Mutations in a minibinder designed against a YhcH/YjgK/YiaL family protein

The binder covered a surface made mostly of loops, where nonpolar side chains lay among charged residues and exposed backbone. This surface belonged to a YhcH/YjgK/YiaL family protein from Mucilaginibacter. All structures and effects were computed, by comparing predicted interfaces, and none was measured.

Target sequence: MALHSNAAAQAKKQASQVNKIFKNKKLVNGTPLIPDSSINKATFLKQYTGNKALWDRAFDYLAKTDFDNTAPGRYAIAGDSVYAIVIQGPTKTPEQAKWESHLKYIDFQCVLKDAETMQTAPMSTATISNPYDAKTDNINYNATTDASYTVKPGQILLFFPGQVHRAGLKTDGYDTDKRVVVKIMVSN

Starting binder, 88 residues: MKETIELTEKEKKFVEKVKKIVKKIVGDENAYEIRKLKDGKLYLYDLSKNEKKGDKGVMVAKIAEDMPPSEVKALLKIIEERIKAQAK

The two are predicted to dock like this:
């Protein structure tokens, strides 16, 4: 079958490739962008290779934007192909945080100040609570958490289409945060 | 019962495209139905779990006639994967 390739060797190669792409990536204030170990590395590498120009625009935006002086809102980066949503304010209780997935865009999640908790859920526990809306690129769910991540400045999470997730949850010690989500159109 | 609103010609063409995609992915073009509701918008209903007379199905998407076929396919695959994951 795959006698010259094994899962451990491929995983190590993928991790090295992801780390090379993120090497020297940083915010304008110098904070390094560190990919979380939970990132689906194979999917990221496929998407990055298939659409490198869009990812380069996203990294460049993060490196050059003065987020301290950027108001919450939506910002175009590359037409409809790449845009950012800047969010600032109180973190949410679990009752307030909606489970979602997307169809057209990848979520590049980057906390800018303070902290929040992000969570994933398996599709096996998910029921649709709000149908897909192409205007917002969103499906909402009722779901049960399978993993939680405390996310601080520079720590990067990526959520790919179909992945059930929620963000903006309260982390102990932090009542508010500021975050940017860069939306990157999925490559086919 | 909610009154359905008549489809435009563009919407009729879109419905026919979706039916073909449903048949290809699911094997039964009647597993899903598109309805135009009073707000003038199109909604996709999953009828695959209907078990008794009068079941309306489950609303799974608000859609529009300008959705490319690739987006319709991706949406149906996500919905079908969820259904498959929950069957166990």
């Amino acid at each position: 079958m795959a006698l010259h390739s094994n899962a451990a060797a491929q995983a190590k190669k993928q991790a090295s490739q992801v780390n090379k792409i993120f090497k020297n990536k940083k915010l304008v204030n110098g904070t390094p962008l560190i990919p979380d170990s939970s990132i689906n590395k194979a999917t990221f590498l496929k998407q990055y290779t298939g659409n490198k120009a869009l990812w380069d625009r996203a990294f460049d935006y993060l490196a050059k934007t003065d987020f301290d002086n950027t108001a919450p809102g939506r910002y175009a980066i590359a037409g409809d192909s790449v845009y950012a949503i800047v969010i600032q304010g109180p973190t949410k209780t679990p009752e307030q945080a909606k489970w979602e997935s997307h169809l057209k865009y990848i979520d590049f999640q980057c906390v800018l100040k303070d902290a929040e908790t992000m969570q994933t859920a398996p599709m096996s526990t998910a029921t649709i609570s709000n149908p897909y809306d192409a205007k917002t690129d969103n499906i909402n769910y009722n779901a049960t958490t399978d993993a939680s991540y405390t996310v601080k400045p520079g720590q990067i999470l990526l959520f790919f289409p179909g992945q059930v997730h929620r963000a903006g949850l309260k982390t102990d010690g932090y009542d508010t945060d500021k975050r940017v989500v860069v939306k990157i159109m999925v490559s086919n | 019962m909610k009154e359905t609103i008549e489809l435009t010609e563009k919407e009729k063409k879109f419905v026919e495209k979706v039916k073909k995609i449903v048949k290809k992915i699911v094997g039964d073009e009647n597993a899903y139905e598109i309805r135009k509701l009073k707000d003038g918008k199109l909604y996709l209903y999953d009828l695959s779990k209907n078990e008794k007379k009068g079941d309306k199905g489950v609303m799974v998407a608000k859609i529009a006639e300008d959705m490319p076929p690739s987006e319709v396919k991706a949406l149906l695959k996500i919905i079908e994967e969820r259904i498959k994951a929950q069957a166990k």

The binder initially laid its third strand along target residues Pro131 to Asp133, while its second helix reached Leu103, Lys104, Met123 and Ile128. Each step was made on the best design so far and compared with it. Mutated positions always belong to the binder.

The first step, Lys62→Arg in the third strand, was predicted to impair binding. The lysine had formed a backbone hydrogen bond with target Tyr132 and a salt bridge with Asp133. Arginine preserved the charge, yet the complex could not be modelled reliably, leaving the cause unclear. Lysine stayed.

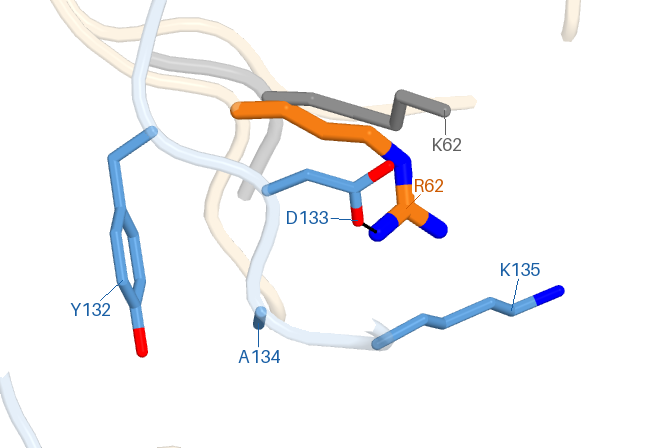
Lys62→Arg near target Tyr132, Asp133, Ala134 and Lys135, with the old side chain gray, the new one orange and target residues blue. These views use one predicted model apiece and draw its polar contacts as dashes; a bond that most other predictions lack is treated as absent in the text.

Met59→Val/Arg82→Gln, in the third strand and second helix respectively, came out far ahead in the prediction. Valine gave up the methionine's contact with target Pro131. Arg82 had rested against Met123 and Ile128, whereas glutamine lay against Thr127 and Ile128 and hydrogen-bonded to the backbone of Ala126 and Ile128. An amide can both donate and accept hydrogen bonds, which suits exposed backbone. Binder Lys62 also gained a backbone bond to Ala134, and binder Ile78 reached Met123 and Ile139, although binder Val60 lost its bond to Tyr132. The two mutations could not be credited separately, and both were carried forward.

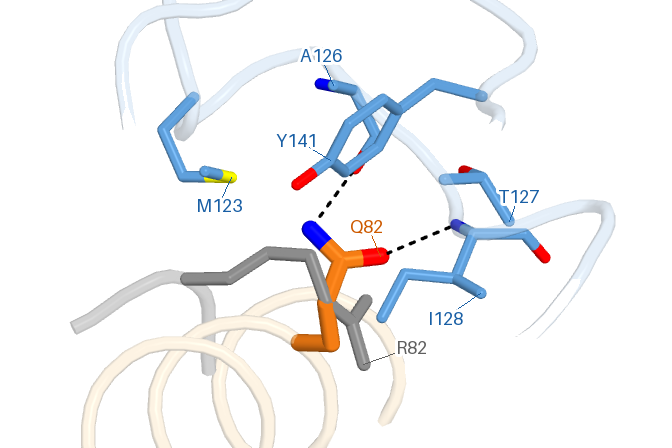
Arg82→Gln with target Met123, Ala126, Thr127, Ile128 and Tyr141.

Pro68→Met/Leu75→Ile was expected to hurt greatly and was dropped. Loop position 68 made no lasting contact with either side chain. In the second helix, isoleucine kept the leucine's contacts with target Leu103 and Tyr132 and added Ile139, which binder Ile78 lost. Branching close to the helix backbone or removal of the rigid proline might have been responsible, but the contacts did not settle this.

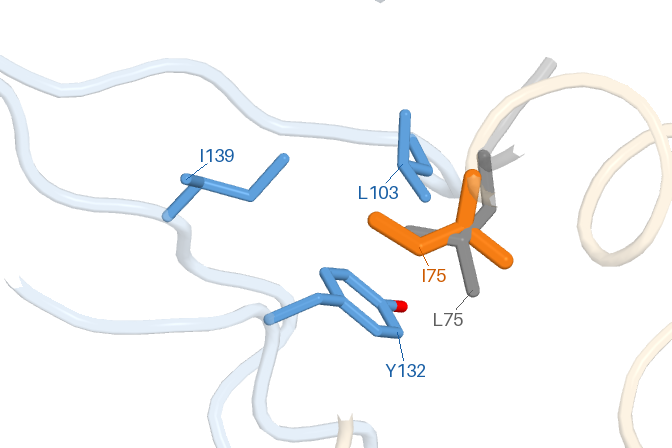
Leu75→Ile with target Leu103, Tyr132 and Ile139.

Lys62→Arg, repeated on the updated design, left predicted binding about the same. Arginine reproduced the backbone bonds to target Tyr132 and Ala134 and the salt bridge to Asp133. Its tolerance evidently depended on the rest of the binder, and lysine was retained.

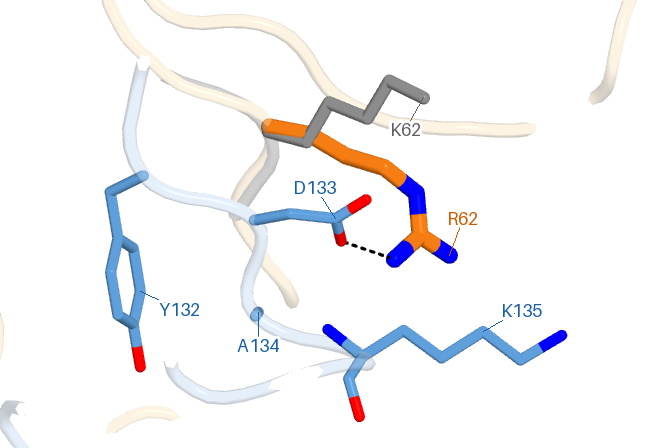
Lys62→Arg beside target Tyr132, Asp133, Ala134 and Lys135.

With Val60→Tyr/Ser70→Thr, the design was predicted to bind much more weakly. In the strand, valine had only grazed target Pro131 and Tyr132, while tyrosine reached Ile128 and made a backbone bond to Tyr132. In the helix, threonine still touched Asn188 but lacked the serine's hydrogen bond to it. Binder Met67 lost Tyr132, and binder Ile78 lost Met123 and Ile139, suggesting that the new contacts came at the expense of more useful ones. Neither mutation was kept.

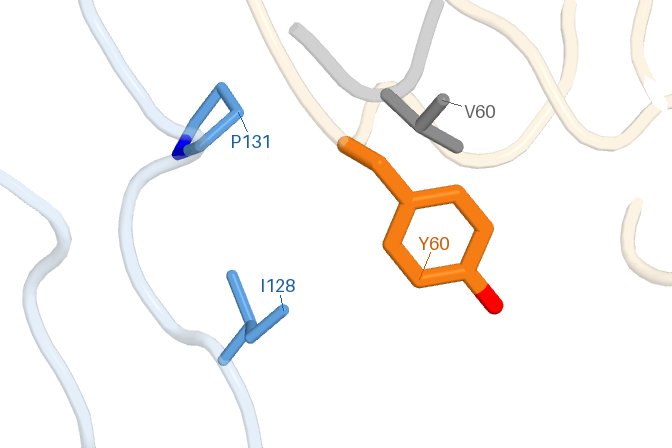
Val60→Tyr with target Ile128 and Pro131.

Lys62→Gly was expected to give a far weaker binder and was discarded. No dependable placement on the target emerged. Glycine has no side chain to pair with target Asp133, and its flexibility may have loosened the strand that bonded to Tyr132 and Ala134.

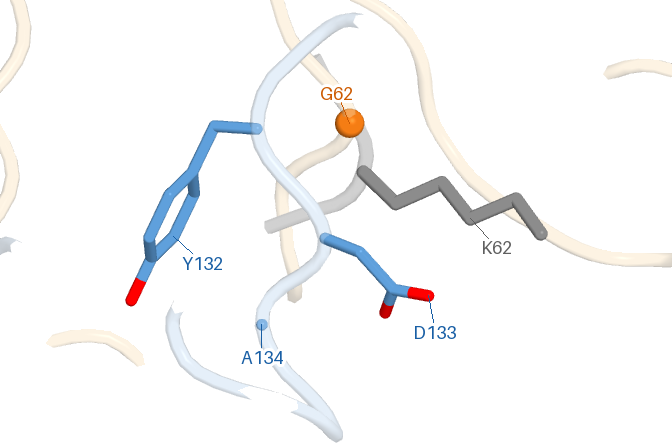
Lys62→Gly with target Tyr132, Asp133 and Ala134.

Ala61→Tyr, in the same strand, came out far behind in the prediction. Alanine had lightly touched target Pro131 and Tyr132, and tyrosine only brushed Pro131. The adjacent Lys62 lost its backbone bond to Tyr132 and its packing against Asp133, as though the ring had displaced the strand. Alanine remained.

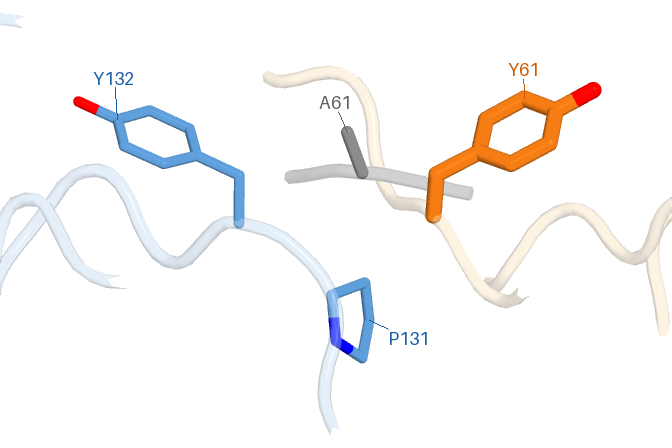
Ala61→Tyr with target Pro131 and Tyr132.

Lys62→Met was predicted to impair binding severely and was not adopted. Methionine kept both backbone bonds and still lay against target Asp133, but could form no salt bridge. Binder Met67 also lost Tyr132, and binder Ile78 lost Met123. A long side chain alone thus seemed insufficient, and positive charge probably mattered here.

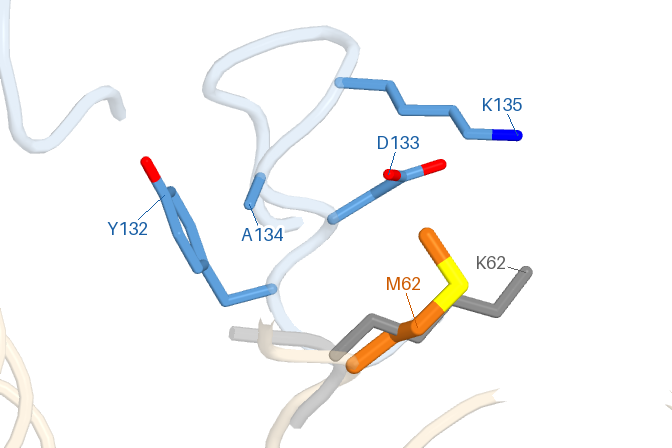
Lys62→Met with target Tyr132, Asp133, Ala134 and Lys135.

Ser70→Tyr, in the second helix, was expected to help and was carried forward. The serine's hydrogen bond to target Asn188 disappeared, but the ring lay against both Asn188 and Val186. Covering this extra nonpolar surface, which the earlier threonine had not reached, plausibly outweighed the lost bond.

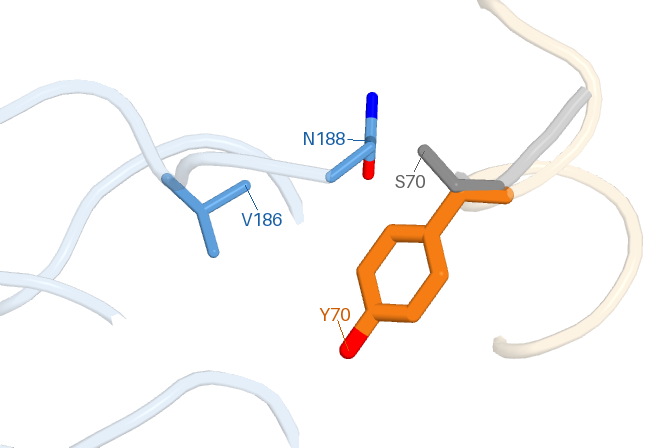
Ser70→Tyr with target Val186 and Asn188.

For Ala61→Gln, the prediction was of much weaker binding, and alanine was kept. The light contacts with target Pro131 and Tyr132 gave way to a complex that could not be placed with any certainty. Together with the tyrosine result, this suggested little room for a larger side chain, whether aromatic or polar.

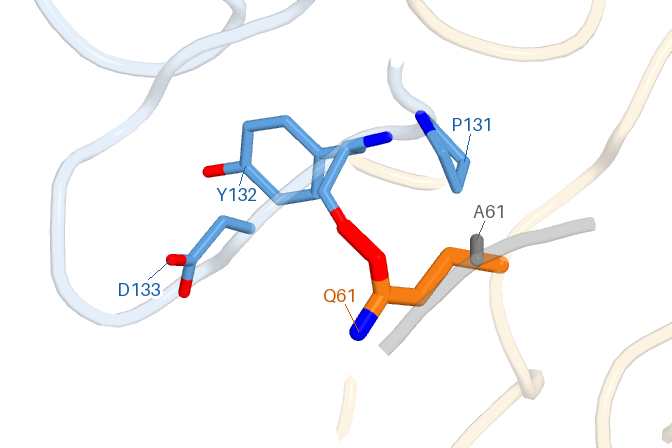
Ala61→Gln with target Pro131, Tyr132 and Asp133.

Lys52→Glu made no appreciable difference to predicted binding and was not retained. Neither side chain at this loop position had a persistent contact with the target, so the charge reversal probably had little to act on.

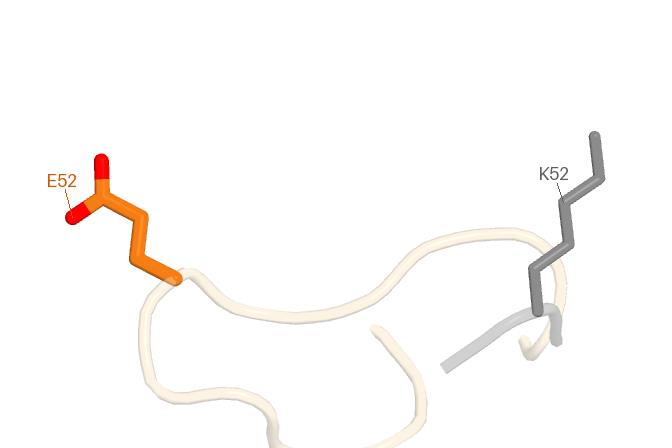
Lys52→Glu, with the old binder laid onto the new pose and no target residue close enough to draw.

Ile78→Met, in the second helix, was expected to hurt. Isoleucine had spanned target Met123 and Ile139, while methionine kept Ile139 and exchanged Met123 for Leu103. Despite some new contacts elsewhere, binder Gln82 lost its bond to the Ile128 backbone, Tyr70 lost Asn188 and Met67 lost Tyr132. The compact isoleucine appeared to seat the helix better, and it stayed.

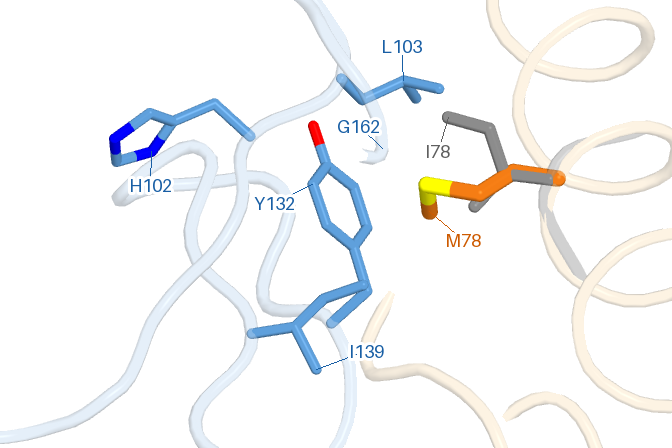
Ile78→Met with target His102, Leu103, Tyr132, Ile139 and Gly162, the old binder laid onto the new pose.

Glu71→Trp/Leu75→Tyr, one helical turn apart, fell far behind in the prediction and was abandoned. Glutamate had formed a salt bridge with target Lys104, and leucine had nestled against Leu103 and Tyr132. The mutant had no well-defined binding position. Two large rings may have crowded the interface, though neither could be blamed individually.

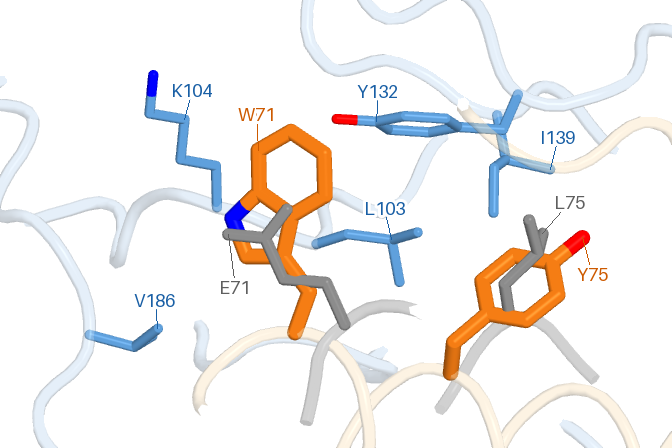
Glu71→Trp/Leu75→Tyr with target Leu103, Lys104, Tyr132, Ile139 and Val186.

After Glu71→Arg, the binder was predicted to bind more tightly, and the mutation was kept. Arginine replaced the salt bridge to target Lys104 with a pairing of like charges, which is normally unfavorable. However, it still lay against Lys104 and now also touched Leu103. That nonpolar contact, or removal of an acid from beside the leucine, may have mattered more than the salt bridge.

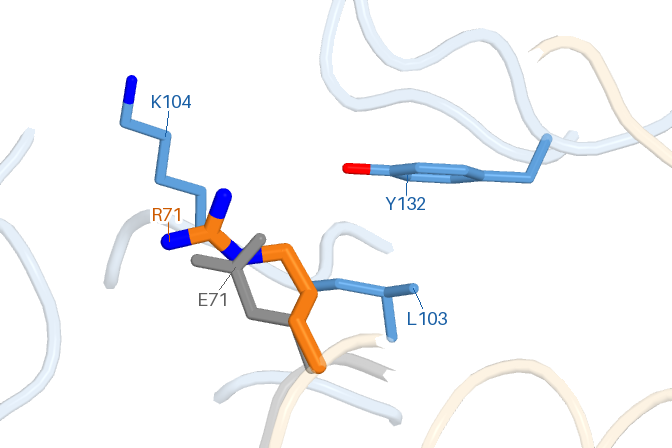
Glu71→Arg with target Leu103, Lys104 and Tyr132.

Arg71→Ala/Gln82→Tyr was expected to make a much weaker binder and was set aside. Alanine touched only target Leu103. Tyrosine touched only Thr127, without the glutamine's bonds to the Ala126 and Ile128 backbone. The binder shifted on the target, and its Lys62 lost both backbone bonds, so polar anchors on both the helix and the strand were gone.

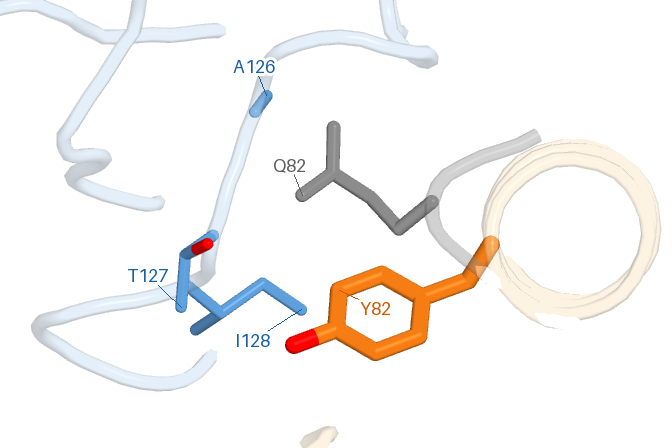
Gln82→Tyr with target Ala126, Thr127 and Ile128, the old binder laid onto the new pose.

Leu75→Asp was predicted to impair binding greatly, and leucine was retained. No reliable arrangement of the complex was found. Placing a short, charged side chain against target Leu103 and Tyr132 would probably sacrifice nonpolar packing and add the cost of stripping water from a carboxylate.

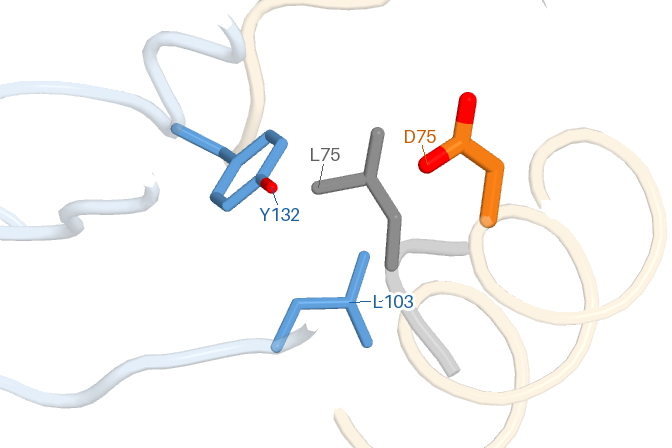
Leu75→Asp with target Leu103 and Tyr132.

Arg71→Ala alone came out about level in the prediction, so arginine stayed. Alanine kept the contact with target Leu103 and lost Lys104, while binder Tyr70 now lay against Lys104 and bonded to its backbone. Neither length nor positive charge seemed essential at position 71. This result also pointed to Gln82→Tyr as the main source of the loss when the two were combined.

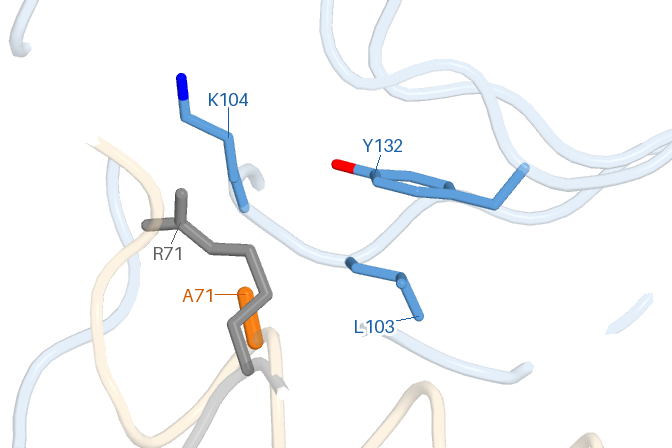
Arg71→Ala with target Leu103, Lys104 and Tyr132.

The best design overall carried Met59→Val/Ser70→Tyr/Glu71→Arg/Arg82→Gln. It was predicted to bind much more tightly than the starting design, through a confidently modelled interface.

Final binder: MKETIELTEKEKKFVEKVKKIVKKIVGDENAYEIRKLKDGKLYLYDLSKNEKKGDKGVVVAKIAEDMPPYRVKALLKIIEEQIKAQAK

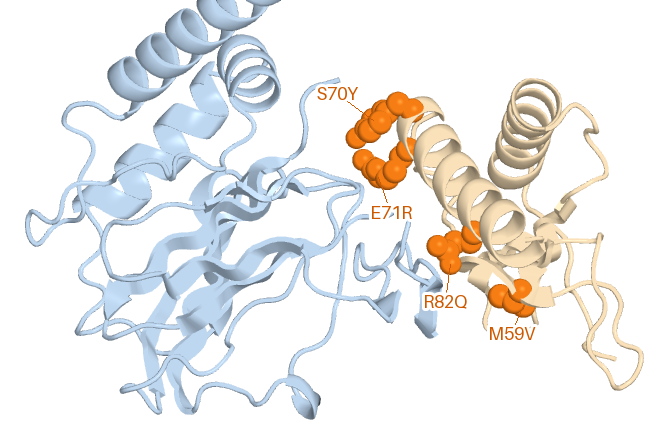
The final complex, with the target pale blue, the binder pale orange and side chains that differ from the start as orange spheres.

Against this target, the predictions favored two polar anchors around a nonpolar center. One anchor was binder Lys62, bonded to the backbone of target Tyr132 and Ala134, with its positive side chain beside Asp133. The other was binder Gln82, whose amide suited the backbone of Ala126 and Ile128. Between them, binder Leu75 covered Leu103 and Tyr132, Ile78 covered Met123 and Ile139, and Met67 added contact with Tyr132. Binder position 70 favored a tyrosine reaching Val186 and Asn188, while position 71 accepted arginine or alanine against Leu103, with no need for a salt bridge to Lys104. The predictions argued against enlarging Ala61, removing the charge at 62, placing an acid at 75 or methionine at 78, and probably against tyrosine at 82.